# An antibody Fv against a Pseudomonas antitoxin domain

The Fv covers the C-terminal helix and tail of its target, along with a neighbouring patch from earlier in the chain. That target is a Pseudomonas antitoxin Xre/MbcA/ParS toxin-binding domain-containing protein. All structures and binding changes here are computed, not measured.

Target sequence: MSTIPADQQANFSDVLEAALSLYNGDVEAARHWMANSVKGLGGKSPVTMLATREETQSVLDYIRRLEHGFGA

Starting Fv: VH: EVQLVESGGGLVQPGGSLRLSCAASGFTLSIDYAHWVRQAPGKGLEWVAYIRIGKGTTYYADSVKGRFTISADTSKNTAYLQMNSLRAEDTAVYYCARVGYDYSDGDEWKPYWGQGTLVTVSS VL: DIQMTQSPSSLSASVGDRVTITCRASQSIRDDLAWYQQKPGKAPKLLIYSASILQSGVPSRFSGSRSGTDFTLTISSLQPEDFATYYCQQTYSHPFTFGQGTKVEIK

The two are predicted to dock like this:
């Protein structure tokens, strides 16, 4: 049984999938990015932004901006 | 240390072709894009095209779609813009921008711009 | 295509002045707005991305903000090296359109 609520598990999965797509399938790079401070997210790490869907959407929006390759 | 050099600009007649090159040295990006942005004399900036290096995904501005092709050769760390069916309104300085992340350097956004290369399309 | 309407097209200011430049997007672009500085004969230099995030190495006198589809670049105390043309760019969806530019000149 997971200690993480189902909605937070879905948030994690969505962000990990998006990060894997961004990093072209490189799991280690995606996990490293998710665990570290990101300047474009106000210095927070993606893994700390999964408690609410609104925070999670901010991470997904940021990844979408990175996929455009122009200033995040 | 870090250099991004455009080349291939010049004078060409309408209907002609040119190939621009954007050679990079002195850096590696974990997530890497090449963009072309142009600026007509005395005018503002216009985005032209991009490629996600490695993935090969490309997009073009409507004004150049079907006439321009962006590509990359990862072995030479070089992006290209093949410009066909050139028109007078394509006259501009063409800038290459290599942008993305180097996660070994703190996962900061890394925008690199070249010096620009002039393309003049005139009879 | 998303239009970016930048104003003013030019302004004159003195060293030490507070300068404000605005861009309006023709539709929502969330926070996906970059600000660039360009000096004559040079490539654009990124100042701010994601509407308000200062690029590394850019002086803290530069700041960006958003209210709905209105975006603002502020220079809190203009310096001699800040006389340049400034562009906004939406980075929400291709084509990644630029504003027409704002030339900042010394008074």
């Amino acid at each position: 049984m997971s200690t993480i609520p189902a909605d937070q598990q879905a948030n994690f999965s969505d962000v990990l999938e998006a990060a894997l797509s961004l990093y072209n399938g490189d799991v280690e790079a995606a996990r490293h990015w998710m665990a570290n401070s990101v300047k474009g997210l106000g210095g927070k790490s993606p893994v700390t932004m999964l408690a609410t869907r609104e925070e999670t959407q901010s991470v997904l929006d940021y990844i979408r901006r990175l996929e455009h390759g122009f200033g995040a | 240390e870090v250099q991004l050099v455009e080349s291939g600009g010049g004078l060409v007649q309408p209907g002609g072709s040119l190939r621009l090159s954007c050679a990079a040295s002195g850096f590696t990006l974990s997530i890497d894009y090449a963009h072309w942005v142009r600026q007509a004399p005395g005018k503002g900036l216009e985005w032209v095209a991009y490629i996600r290096i490695g993935k090969g995904t490309t997009y073009y501005a409507d004004s150049v779609k079907g006439r321009f092709t962006i590509s990359a050769d990862t072995s030479k760390n070089t992006a290209y813009l093949q410009m066909n069916s050139l028109r007078a309104e394509d006259t501009a300085v063409y800038y290459c921008a290599r942008v993305g992340y180097d996660y070994s350097d703190g996962d900061e956004w890394k925008p690199y711009w070249g010096q620009g290369t002039l393309v003049t399309v005139s009879s | 295509d998303i239009q970016m309407t930048q104003s003013p097209s030019s302004l004159s200011a003195s060293v030490g002045d507070r300068v404000t430049i605005t861009c309006r997007a023709s539709q929502s672009i969330r926070d996906d707005l970059a600000w660039y500085q360009q000096k004559p004969g040079k490539a654009p230099k990124l100042l701010i991305y994601s509407a308000s995030i200062l690029q590394s190495g850019v002086p803290s006198r530069f700041s960006g903000s958003r209210s709905g589809t209105d975006f603002t670049l502020t220079i809190s105390s203009l310096q001699p090296e800040d006389f340049a043309t400034y562009y906004c760019q939406q980075t929400y969806s291709h084509p990644f359109t630029f504003g027409q530019g704002t030339k900042v000149e010394i008074k």

Numbering runs sequentially along each chain. Each candidate is compared with the template, the best design so far, and its mutations carry forward only if it becomes the template.

## Around the target's last helix and tail

The first candidate pairs heavy-chain G54T, at a position without steady contact, with light-chain D32Y, replacing salt bridges to target R64 and R65. In the model, it seems to bind about as strongly as the template. The threonine grazes target N24, and the tyrosine lies against R65, where packing may offset the lost charge pairs.

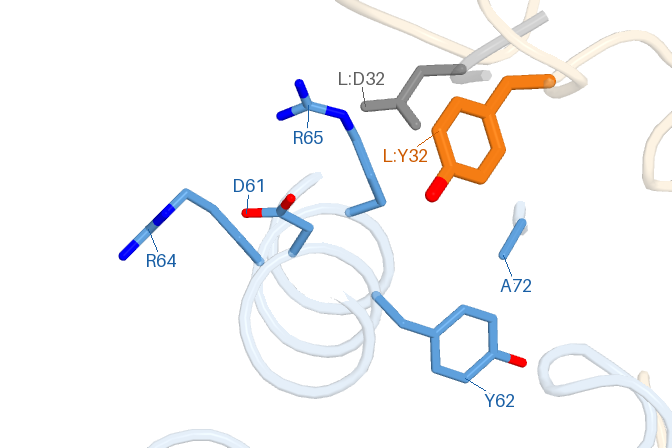
Light-chain D32Y near target R64 and R65, with the old side chain gray, the new one orange and target residues blue. In every panel, a dashed line is a polar contact in that particular model; some don't hold up in repeat predictions, and the text doesn't count them.

Heavy-chain W109I replaces a ring resting on target G69, F70 and G71, while heavy-chain K110N changes a residue with no lasting contact. The predicted affinity reads flat. The isoleucine reaches only target A72 and the asparagine stays unengaged, suggesting that the large ring is dispensable.

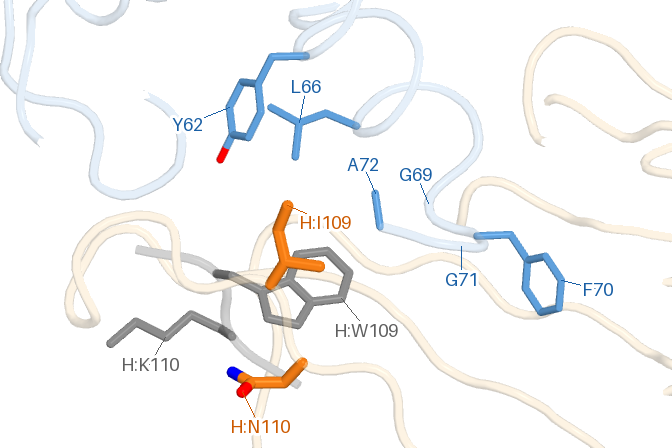
Heavy-chain W109I and K110N beside target G69 through A72.

Heavy-chain R52 hydrogen-bonds to the target L22 backbone and pairs with E67; light-chain F96 sits against target H68 and F70. The R52Q/F96L mutant should bind much as the template does. The glutamine merely brushes target S21, but the leucine keeps both contacts. Light-chain Y36 now meets target F70, possibly compensating.

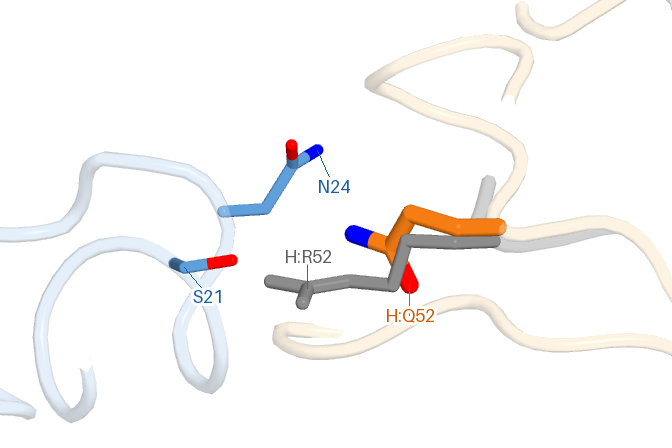
Heavy-chain R52Q near target S21 and N24, with the old binder overlaid on the new pose.

Light-chain D32Y again replaces the bridges to target R64 and R65, now with light-chain Q89W at a contact with target F70. Note on this pair: predicted binding stays put. The tyrosine covers both arginines and bonds to the target D61 backbone, perhaps balancing the tryptophan's lack of a steady partner.

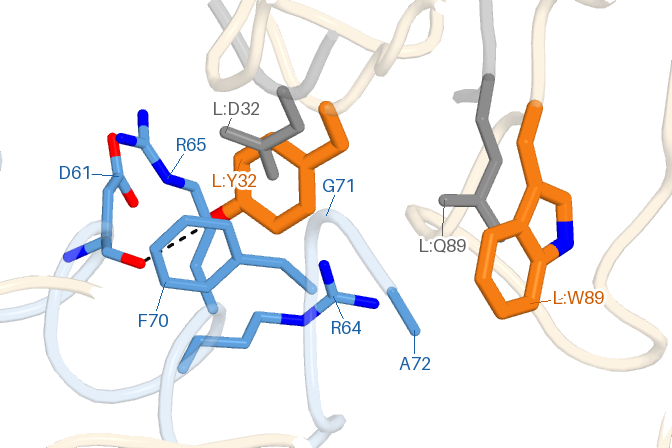
Light-chain D32Y and Q89W with target D61, R64, R65 and F70.

Heavy-chain R52K alters the link to target L22 and E67, and light-chain Y49W enlarges a ring touching target A72. Modelled binding seems about equal to the template's. The lysine keeps those links and adds hydrogen bonds to target S21 and N24, while the tryptophan adds Y62. Heavy-chain K55 loses its bond to target S21, so gains and losses may cancel.

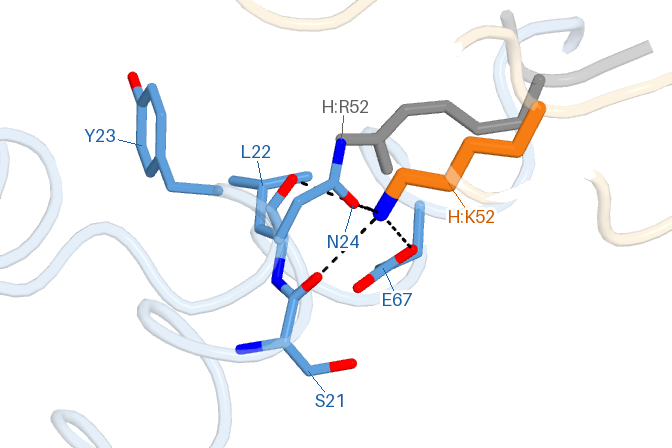
Heavy-chain R52K among target S21, L22, N24 and E67.

Heavy-chain H35M and W109Q both face the tail: the histidine bonds to the target G69 backbone and touches F70, and the tryptophan covers G69 through G71. The predicted affinity reads up, and this becomes the template. The methionine rests on target F70, while the glutamine skims L66 and the tail. Flexible side chains may accommodate the tail better, though the contacts do not explain the gain.

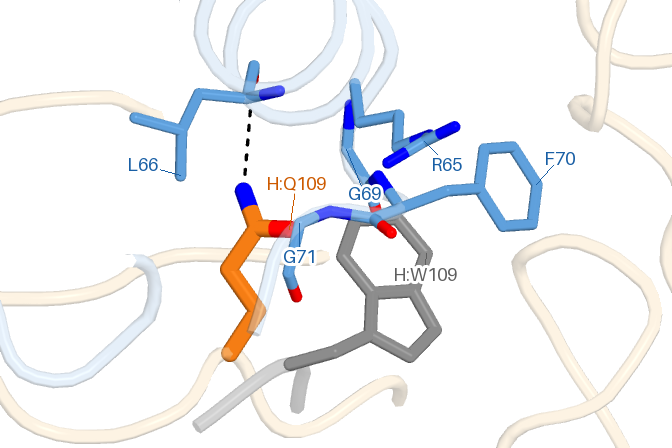
Heavy-chain W109Q near target L66, G69 and F70, with the old binder overlaid on the new pose.

## Between the rim and the centre

Light-chain D31P and S93N change residues that graze target R65 and H68, respectively. This mutant is expected to bind less avidly than the template. The asparagine also brushes target R64, but contacts otherwise hold. Proline may strain the loop or remove helpful negative charge.

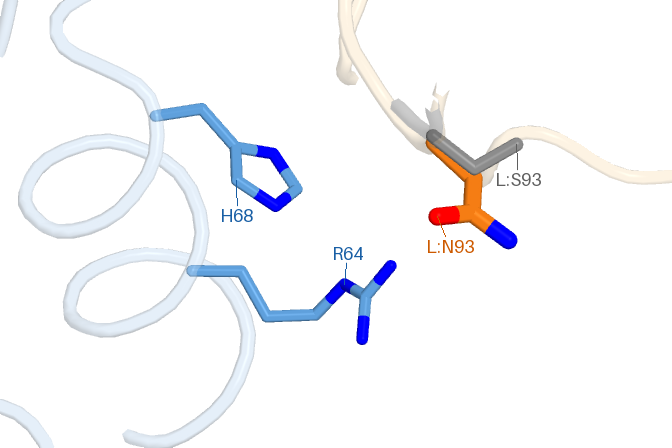
Light-chain S93N beside target R64 and H68.

Light-chain D31P, at the edge of target R65, returns with heavy-chain G106H, whose glycine skims target K39. Note on this pair: computed binding goes down. The histidine meets target N36 and the proline remains peripheral. Both losing candidates share proline, making it suspect, though it is never tested alone.

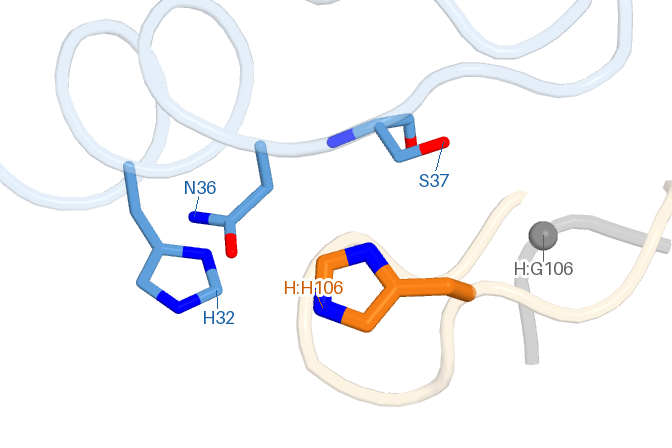
Heavy-chain G106H near target H32, N36 and S37.

Heavy-chain M35H and Q109R revisit the methionine on target F70 and the glutamine skimming the tail. In prediction, the variant seems to match the template. The histidine regains its bond to target G69, the arginine finds no steady partner, and heavy-chain G106 and D107 engage target K39. Methionine therefore appears not to be essential.

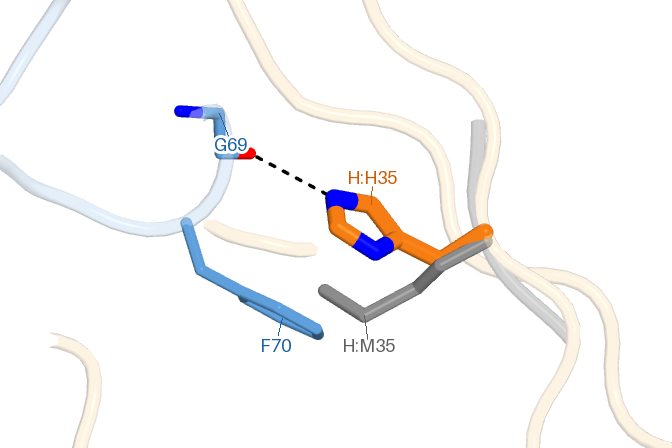
Heavy-chain M35H beside target G69 and F70, with the old binder overlaid on the new pose.

Light-chain R30N replaces a salt bridge to target D61, and light-chain F96W enlarges the ring against target H68. The predicted affinity reads down. The pose is too uncertain to supply new contacts or an explanation.

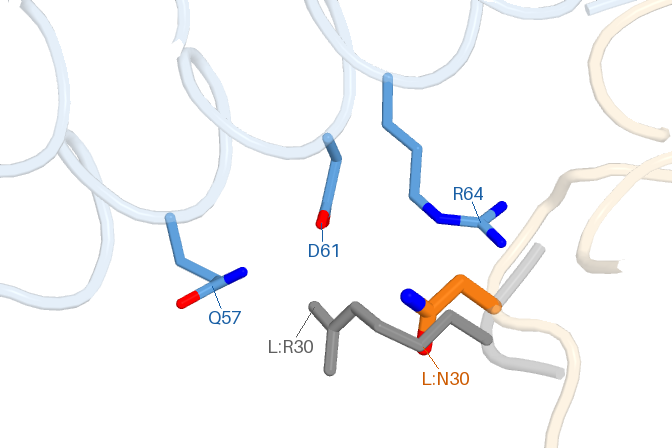
Light-chain R30N with target Q57, D61 and R64.

Heavy-chain G106Y changes the glycine near target K39, and light-chain F96N removes the ring against target H68. The mutant should bind less avidly, by the model's estimate. The pose shifts: the tyrosine bonds to target H32 and touches W33, while the asparagine only grazes F70. Lost hydrophobic cover or lost glycine flexibility could be responsible.

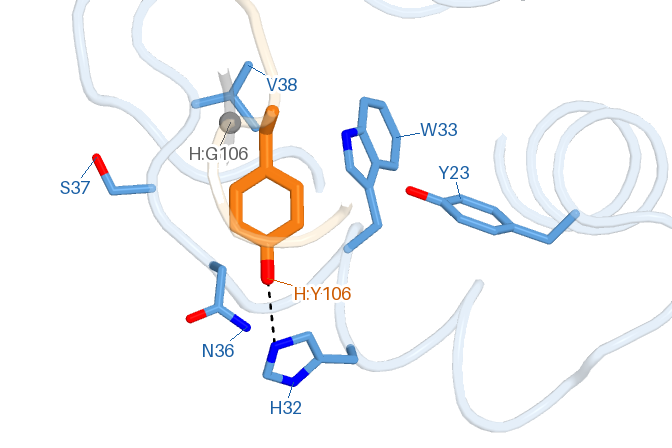
Heavy-chain G106Y near target H32 and W33.

## The CDR-H3 loop and the light-chain face

Heavy-chain Y101E replaces a ring on target L66, and light-chain S50I changes a light touch on target R65 and F70. Note on this pair: predicted binding falls. The isoleucine leans on target R65, but the glutamate holds no contact. A carboxylate is probably a poor partner for that leucine.

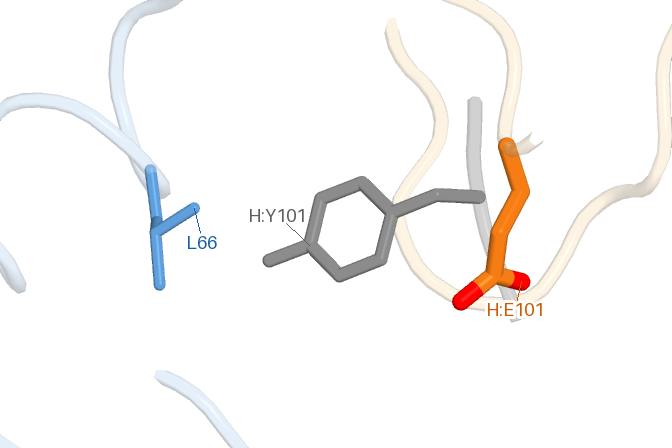
Heavy-chain Y101E with target L66.

Heavy-chain Y103D replaces a ring against target Y23, and light-chain H94F changes a residue just reaching target H68. In the model, this variant seems to bind more strongly, and it becomes the template. The aspartate has no steady contact, while the phenylalanine settles against target H68. That packing is a plausible cause, although neither mutation is isolated.

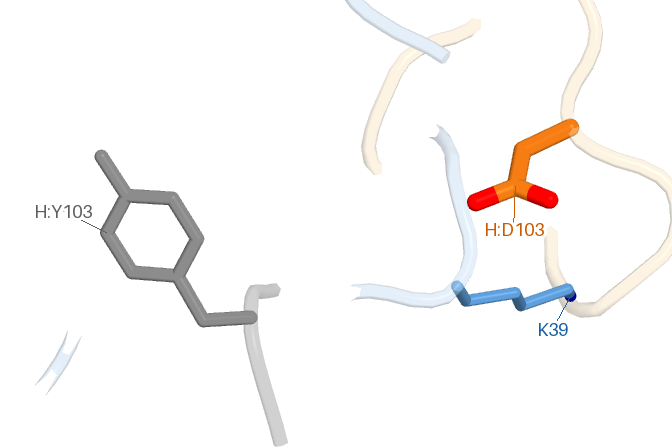
Heavy-chain Y103D with target K39, with the old binder overlaid on the new pose.

Light-chain D32Q neutralizes the partner of target R64 and R65, and light-chain Y92R replaces a ring lying on target R64. The predicted affinity reads sharply down. In a shifted pose, the glutamine still touches target R65, and the arginine bonds to the R64 backbone while bringing like charges together. Since D32Y candidates tolerate losing the bridges, added repulsion is the likelier culprit.

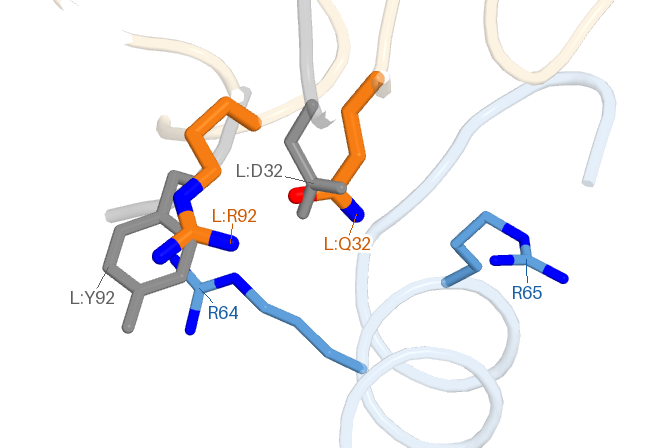
Light-chain D32Q and Y92R facing target R64 and R65.

Heavy-chain D107G removes a side chain now without steady contact; light-chain T91R changes a residue that touches target F70 and bonds through its backbone to H68. The mutant is expected to bind more avidly and becomes the template. The arginine keeps those contacts and adds hydrogen bonds to the target H68 and G69 backbone. The glycine grazes target K39, while heavy-chain Y101 and D103 gain bonds to target W33 and Y23, respectively. Both a secured tail and a freer loop may contribute.

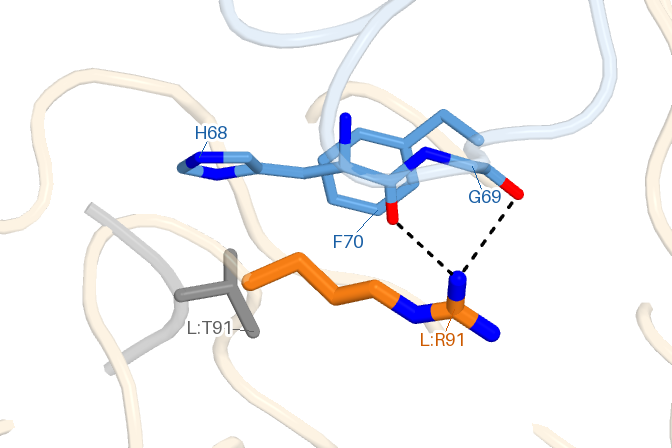
Light-chain T91R beside target H68, G69 and F70.

## The whole interface

The best design carries heavy-chain H35M, Y103D, D107G and W109Q with light-chain T91R and H94F. It is predicted to bind far better than the start, with moderate confidence in the interface.

Final Fv: VH: EVQLVESGGGLVQPGGSLRLSCAASGFTLSIDYAMWVRQAPGKGLEWVAYIRIGKGTTYYADSVKGRFTISADTSKNTAYLQMNSLRAEDTAVYYCARVGYDDSDGGEQKPYWGQGTLVTVSS VL: DIQMTQSPSSLSASVGDRVTITCRASQSIRDDLAWYQQKPGKAPKLLIYSASILQSGVPSRFSGSRSGTDFTLTISSLQPEDFATYYCQQRYSFPFTFGQGTKVEIK

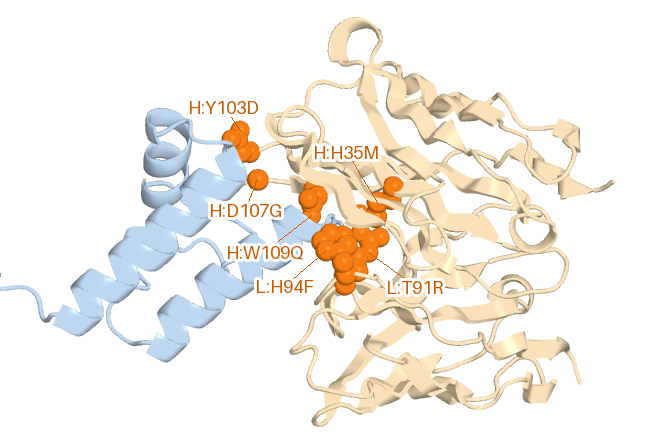
The final complex, with the target pale blue, the binder pale orange and mutated side chains as orange spheres.

The predictions favor aromatic cover and hydrogen-bond donors around the target's tail. Light-chain F94 and F96 cover target H68, and light-chain Y49 lines target F70 through A72. Light-chain R91 and heavy-chain Q109 offer long polar side chains to the nearby target backbone.

Further out, they favor aromatic heavy-chain Y101 on target W33 and L66, glycines at heavy-chain 106 and 107 near target K39, and acidic or aromatic residues, such as light-chain D32 and Y92, facing target R64 and R65.

Because mutations come in pairs, individual warnings remain inferences. The predictions disfavor proline at light-chain 31, acid at heavy-chain 101, bulky rings at heavy-chain 106 and, most strongly, extra positive charge beside target R64.